Student: An aspartate stands out at this site, in a loop between a helix and an isoleucine-rich strand. It belongs to a bacterial DUF4406 domain-containing protein, and the binder is a nanobody, numbered sequentially along its chain.

The target is: MGGCKIKERIYISGAITGTFDYIDRFAKAQKRLEEQGYSVINPVSVNSAMPNDTSYEEYMEMAFTMLGMCGSIYMLSGWEKSCGANREYGYALAKDKIIIMEEAE

The starting nanobody is: EVQLVESGGGLVQAGGSLRLSCAASGFTSGPRNMYWYRQAPGKEREWVAAINTSGYALYADSVKGRFTISRDNSKNTVYLQMNSLKPEDTAVYYCNVIVLESGGGFGNYWGQGTQVTVSS

Backbone model:
Amino acid sequence: MGGCKIKERIYISGAITGTFDYIDRFAKAQKRLEEQGYSVINPVSVNSAMPNDTSYEEYMEMAFTMLGMCGSIYMLSGWEKSCGANREYGYALAKDKIIIMEEAE
Amino acid sequence: EVQLVESGGGLVQAGGSLRLSCAASGFTSGPRNMYWYRQAPGKEREWVAAINTSGYALYADSVKGRFTISRDNSKNTVYLQMNSLKPEDTAVYYCNVIVLESGGGFGNYWGQGTQVTVSS
């Protein structure tokens, strides 16, 4: 059996709360990363299926599980203002994941 | 104090090869992620390659298949083997490392850069 190329799995992290455009920003980032050959976990897409009473800590547990499945994390510009993204960044550093930053502009 | 020393830059003809090195020192525990970035004149600094502590590597699309990042953890040194060089690879190349600080946080450090010039 010949080898097959396994796509790098990457998790998108960024600010959600207090923005109107986050769905679009995550979707655009996903498209760009897929064009570069990544297998992408977009938490906005996954979280949209959750019941309305899902708590912040339940979303964070889901986020750490999804990120745990990934070798790398993609930090959207402006992530520094997001509590959730900062938690994901710290997790990625502790777990030796490769951190890739979106360029501002 | 943390120091990063890049070397290995130079002038090379298109299609040629260079090997960059960056030795990191002055920290209490070894570097975590290590990176190469580059900056061409008049352009923004761009990511080129990254490697984690176990040697797993990722590359910018523009260099995949031509560049190989590697590291020697015993020397706290990261390397960039650059093959099939093109004039558009002309830039100052910077190494960048993330280290665990003695106080429990993380530090992000940059080298001074080494010039790579690829002539057509």

Tutor: That aspartate is the target's Asp96. All structures here are computed, and every verdict on binding comes from assessing those modelled interfaces, with nothing measured.

Student: The binder's Leu58, in CDR2, packs against the target's Glu8, Tyr38 and Ile98. How does L58Q look for binding?

Tutor: Poor; predicted binding deteriorates sharply, and no reliable complex emerges. Glutamine's polar amide probably suits the nonpolar surfaces of Tyr38 and Ile98 less well than leucine does.

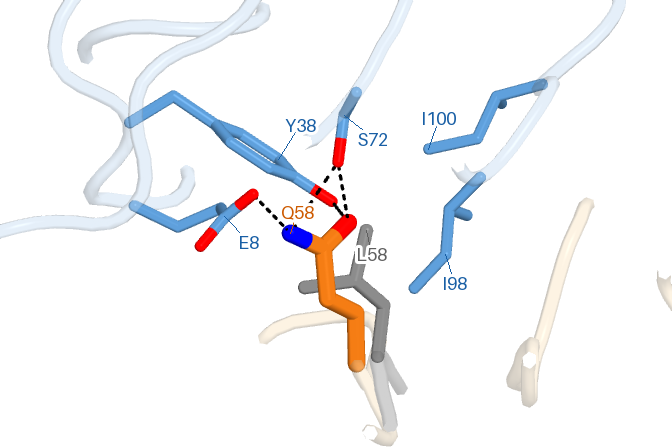
L58Q beside the target's Glu8, Tyr38 and Ile98, with the old side chain gray, the new one orange and target residues blue. In every panel, a dashed line is a polar contact in that particular model; the discussion ignores those that don't recur across predictions.

Student: Asn52, also in CDR2, rests on the target's Asp96 and hydrogen-bonds to its backbone. Would N52S be expected to bind less well than the starting design?

Tutor: Yes, much weaker binding is predicted, with no dependable pose. Serine can form hydrogen bonds, but may be too short to reproduce this one.

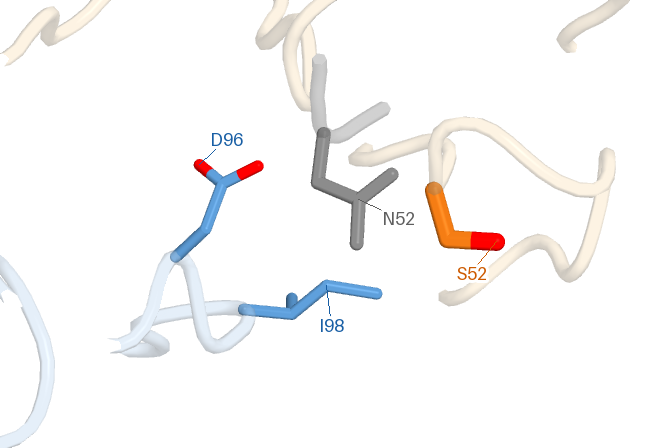
N52S with the target's Asp96 and Ile98.

Student: The binder's Tyr56, in CDR2, hydrogen-bonds to the target's Glu8 and packs against its Glu8 and Ile98. Is Y56F predicted to make a weaker binder?

Tutor: Yes, far weaker in the prediction, and its placement is uncertain. Phenylalanine keeps the ring without the hydroxyl, so perhaps a ring is a poor fit beside Glu8 unless it brings a polar group.

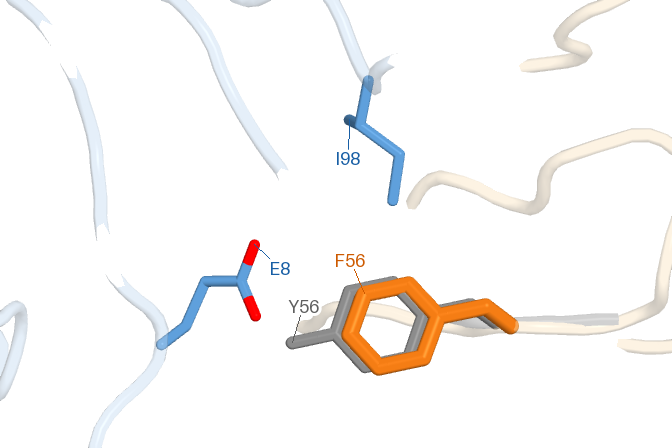
Y56F with the target's Glu8 and Ile98.

Student: Ala50 in CDR2 sits against the target's Ile98. How does A50L look?

Tutor: Poor; modelled binding falls steeply, with no convincing docking. Alanine's methyl already reaches the target strand, so leucine probably crowds it.

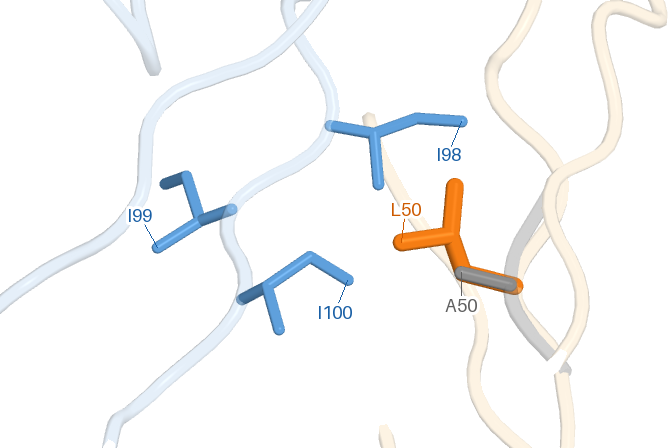
A50L laid onto the earlier design's pose, with the target's Ile98, Ile99 and Ile100.

Student: In CDR1, Asn33 hydrogen-bonds to the backbone of the target's Lys97. Would weaker binding be expected from N33S?

Tutor: No, better binding is predicted, and this mutant becomes the current lead. Serine makes a hydrogen bond to the same backbone. It may fit more comfortably, though the contacts don't explain the gain.

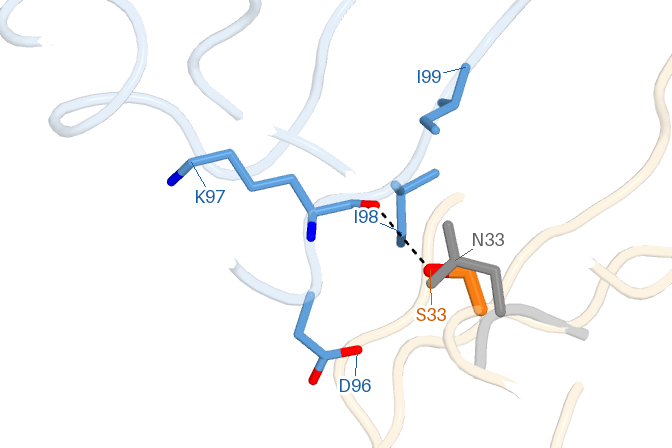
N33S with the target's Asp96, Lys97 and Ile98.

Student: In this lead, the binder's Leu58 touches the target's Glu8 and Ile98. Can you tell me whether L58W weakens predicted binding?

Tutor: It does, heavily, according to the prediction, which finds no trustworthy arrangement. Tryptophan is largely hydrophobic, but its broad indole probably cannot fit where leucine does.

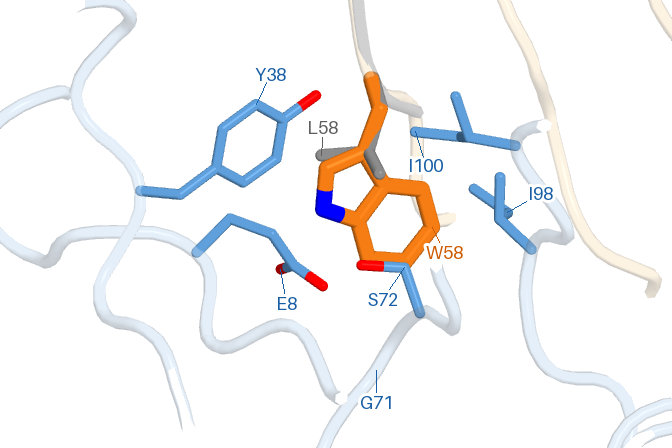
L58W laid onto the earlier design's pose, with the target's Glu8, Tyr38 and Ile98.

Student: The binder's Tyr56 now packs against the target's Glu8 and hydrogen-bonds to it. How does Y56L look?

Tutor: Promising: predicted binding improves, and the current lead now carries N33S and Y56L. Leu56 packs against the target's Glu8, Gly71 and Ile98, so the hydrogen bond is dispensable here. A branched side chain may nestle in where phenylalanine's flat ring could not, although that mutant still had Asn33.

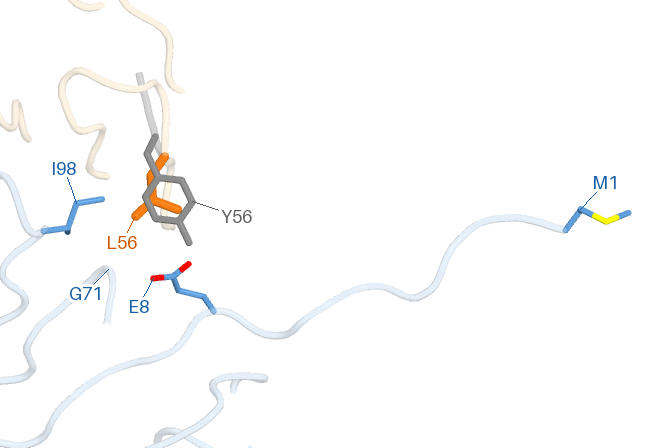
Y56L with the target's Glu8, Gly71 and Ile98.

Student: With Leu56 present, the binder's Ser33 only grazes the target's Asp96, Lys97 and Ile98. Is S33W predicted to bind less well than the current lead?

Tutor: Yes, far weaker binding is expected, without a credible pose. A bulky, rigid ring probably has no room against this loop.

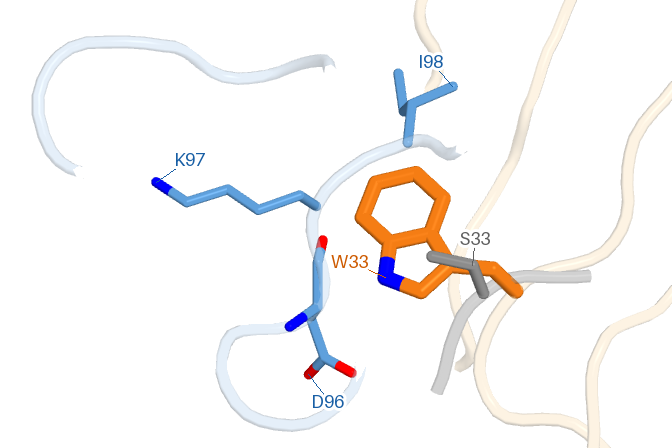
S33W with the target's Asp96, Lys97 and Ile98.

Student: And S33D, replacing that same lightly touching serine: is it modelled as a weaker binder?

Tutor: Yes, much weaker as modelled, again with no settled complex. Aspartate would bring negative charge near the target's Asp96, and it has no hydrogen to donate to a backbone carbonyl.

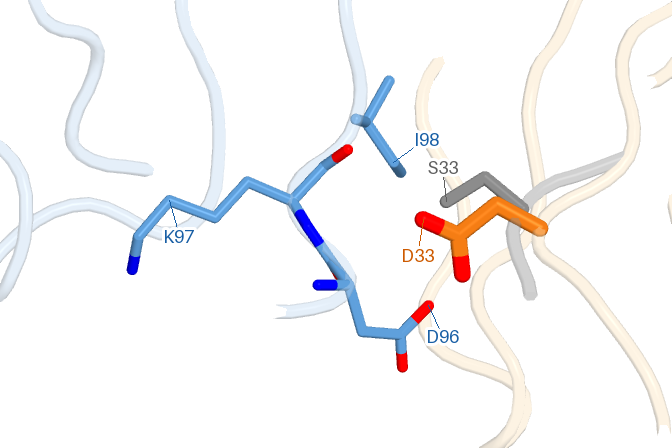
S33D laid onto the earlier design's pose, with the target's Asp96, Lys97 and Ile98.

Student: Next door in CDR1, Arg32 lies against the target's Asp96. How does R32T look?

Tutor: Unremarkable, with predicted binding about unchanged, so the lead keeps arginine. Thr32 makes no lasting contact with the target, which suggests that arginine's contact adds little.

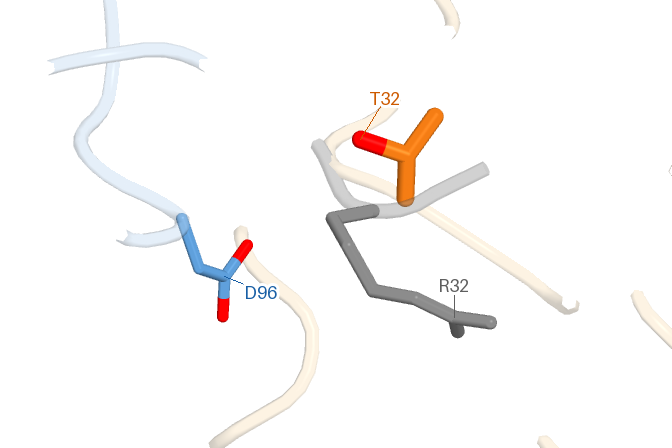
R32T with the target's Asp96.

Student: The binder's Asn52 still packs against the target's Asp96 and bonds to its backbone. Would one anticipate a loss with N52W?

Tutor: Yes, a large loss is predicted, and the binder finds no reliable position. With both a smaller and a larger residue faring badly, asparagine's size and amide geometry seem to matter.

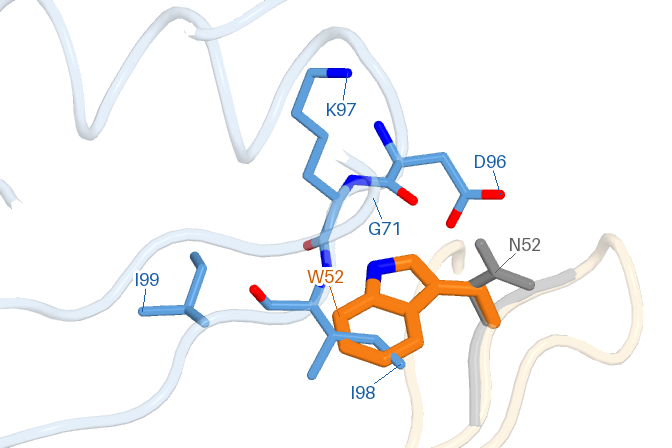
N52W with the target's Asp96, Lys97 and Ile98.

Student: Tyr59 in CDR2 just brushes the target's Tyr38. I wonder whether Y59R is predicted to make a weaker binder.

Tutor: Not weaker, just about equivalent in the prediction, and the lead stays as it is. Arg59 has no persistent target contact, so the position appears peripheral.

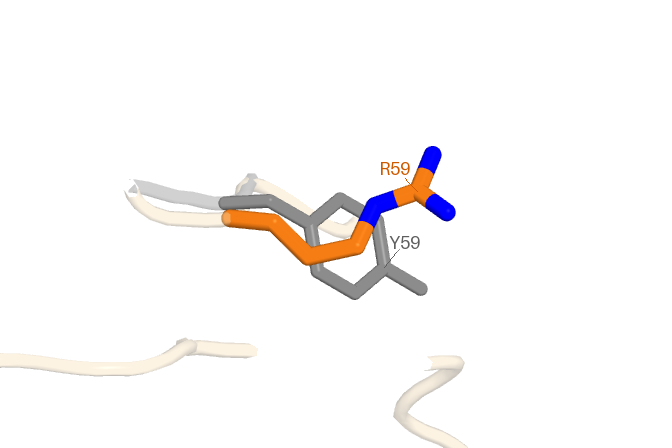
Y59R, with no target residue close enough to be drawn.

Student: Its neighbor Leu58 packs against the target's Glu8, Tyr38 and Ile98 in the current lead. How does L58R look?

Tutor: Poor; predicted binding deteriorates. Yet Arg58 keeps those contacts, reaches the target's Ile100, forms a salt bridge with Glu8 and hydrogen-bonds to Ser72. Elsewhere, the binder's Phe106 loses contact with the target's Gly90. The new bonds may not repay the cost of partly burying a charge, or the binder may shift unfavorably.

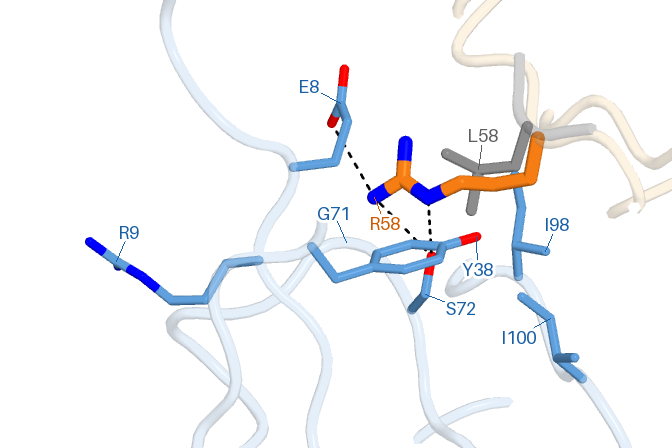
L58R with the target's Glu8, Tyr38, Ser72, Ile98 and Ile100.

Student: Tyr35 in CDR1 hydrogen-bonds to the backbone of the target's Ile99. Would Y35N be expected to bind less well?

Tutor: Yes, much weaker binding is expected. Asn35 only skims the target's Ile99 and Ile100, and the interface rearranges. The binder's Ser33 and Tyr37 gain hydrogen bonds to the backbones of the target's Ile99 and Met101, respectively. The binder's Arg32 moves from Asp96 to Leu93 on the target, and its Leu56 leaves the target's Glu8. Tyrosine's reach probably helps hold the binder in register along the strand.

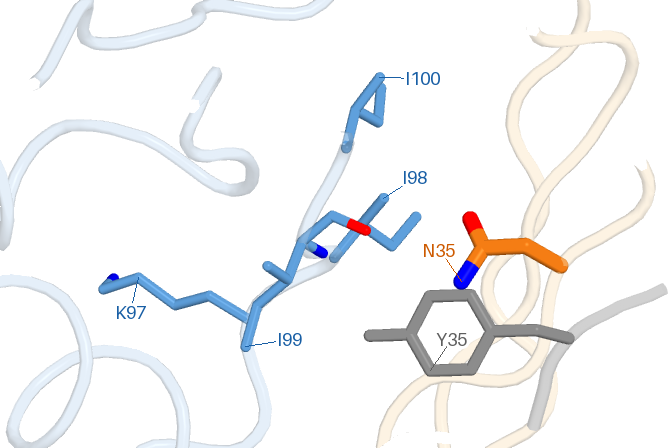
Y35N with the target's Ile98, Ile99 and Ile100.

Student: Back to the binder's Arg32, resting on the target's Asp96. Does R32I weaken computed binding?

Tutor: Yes, it is predicted to be a weaker binder. Ile32 packs against the target's Leu93 instead. Since threonine is tolerated, losing arginine is unlikely to be the cause; the new hydrophobic contact may draw CDR1 out of position.

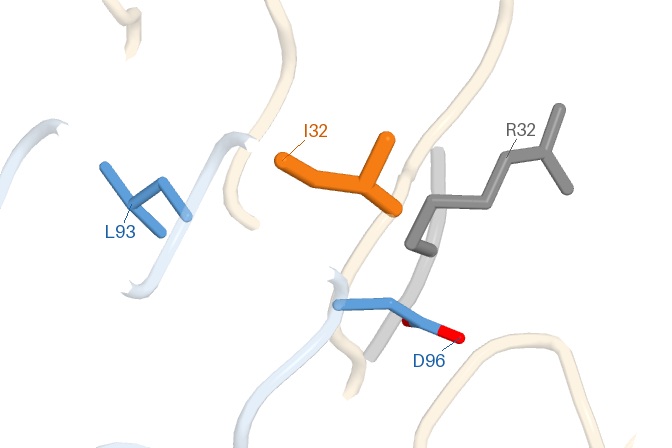
R32I with the target's Leu93 and Asp96.

Student: The binder's Ala50 still contacts the target's Ile98. How does A50Y look?

Tutor: Poor; computed binding drops a long way, and no pose is convincing. As with leucine, the likely problem is too much bulk against the strand.

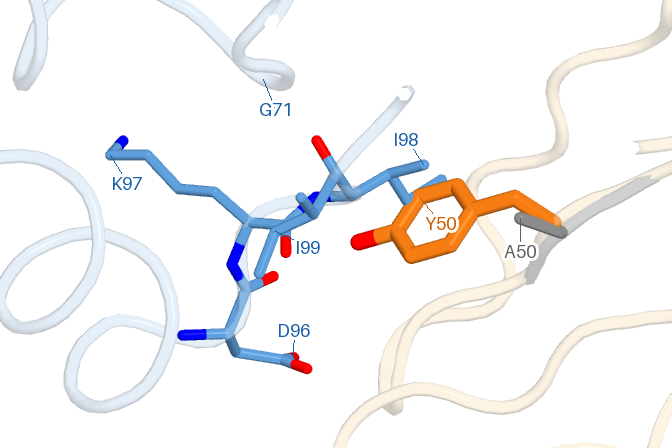
A50Y laid onto the earlier design's pose, with the target's Lys97, Ile98 and Ile99.

Student: Would weaker binding be expected from L58F, which replaces the leucine lying against the target's Glu8, Tyr38 and Ile98?

Tutor: Yes, far weaker binding is predicted, with no secure docking. Polar, charged and aromatic replacements have all lost to leucine, suggesting that this spot needs its compact shape as well as its hydrophobicity.

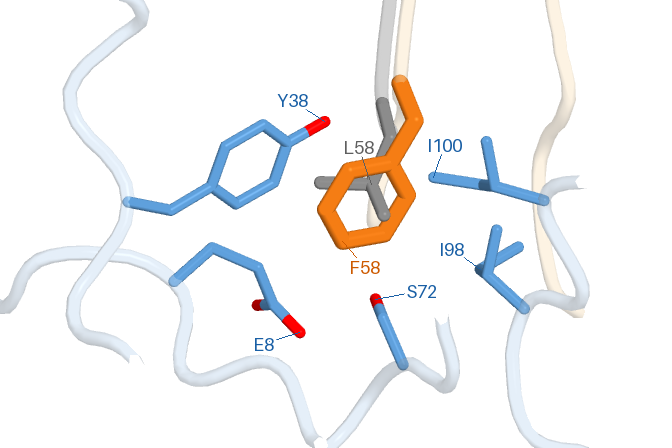
L58F with the target's Glu8, Tyr38 and Ile98.

Student: The binder's Ser33 remains in faint contact with the target's Asp96, Lys97 and Ile98. I was wondering whether S33Q is predicted to make a weaker binder.

Tutor: Not weaker; stronger, in fact, by prediction, so Gln33 joins Leu56 in the current lead. It hydrogen-bonds to the backbones of the target's Ala92, Leu93 and Lys97 and packs against Asp96 and Lys97. The binder's Arg32 also shifts from Asp96 to Ala94 on the target. Slim, neutral and longer than asparagine or serine, glutamine seems able to reach the carbonyls at the helix end without tryptophan's bulk or aspartate's charge.

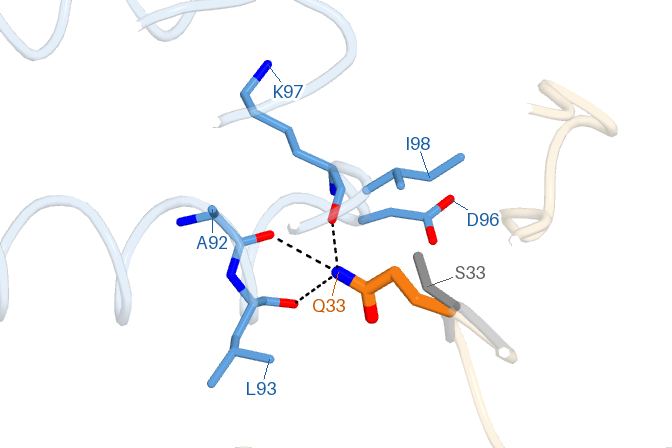
S33Q with the target's Ala92, Leu93, Asp96 and Lys97.

Student: The binder's Arg32 now packs against the target's Ala94 and hydrogen-bonds to the backbones of Leu93 and Ala94. How does R32K look?

Tutor: Unremarkable, with modelled binding about the same, so arginine stays. Lys32 lies against the target's Asp96 and lacks those hydrogen bonds, which suggests they contribute little overall.

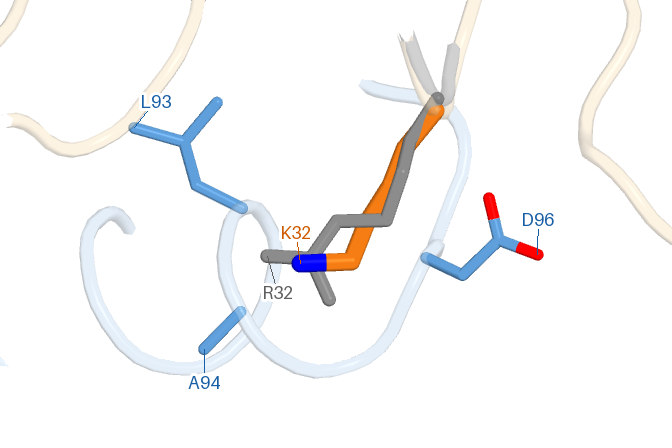
R32K with the target's Leu93, Ala94 and Asp96.

Student: Which design comes out best overall?

Tutor: The one with Gln33 and Leu56, which differs from the start by N33Q and Y56L. Its predicted binding is far better than the starting design's, and its interface is modelled with confidence.

Its sequence is: EVQLVESGGGLVQAGGSLRLSCAASGFTSGPRQMYWYRQAPGKEREWVAAINTSGLALYADSVKGRFTISRDNSKNTVYLQMNSLKPEDTAVYYCNVIVLESGGGFGNYWGQGTQVTVSS

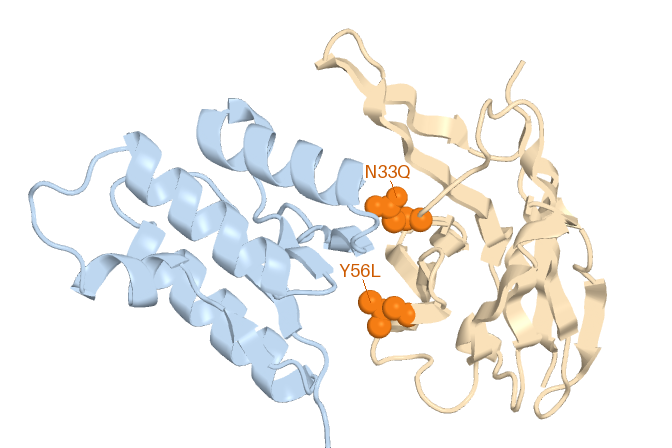
The whole final complex, with the target pale blue, the binder pale orange and the side chains that differ from the start as orange spheres.

Student: What does this target want from a binder?

Tutor: The predictions favor polar side chains that reach its exposed backbone: the binder's Gln33 at the helix end and loop, Asn52 at the target's Asp96, and Tyr35 at its Ile99. Around the target's Ile98 they favor compact nonpolar residues, with alanine at binder position 50 and leucines at 56 and 58.

Other contacts go untested. The binder's Thr53 bonds to the target's Asp96, its Trp47 covers the target's Ile100, and its CDR3 residues Ile98, Leu100 and Phe106 gather on the target's Leu93.

Binder positions 32 and 59 look more forgiving, apart from isoleucine at 32. The predictions argue against extra bulk at 50, resizing Asn52, shortening Tyr35, tryptophan or aspartate at 33, and phenylalanine at 56. At 58 they disfavor rings, polarity and charge, even when the charge brings a salt bridge.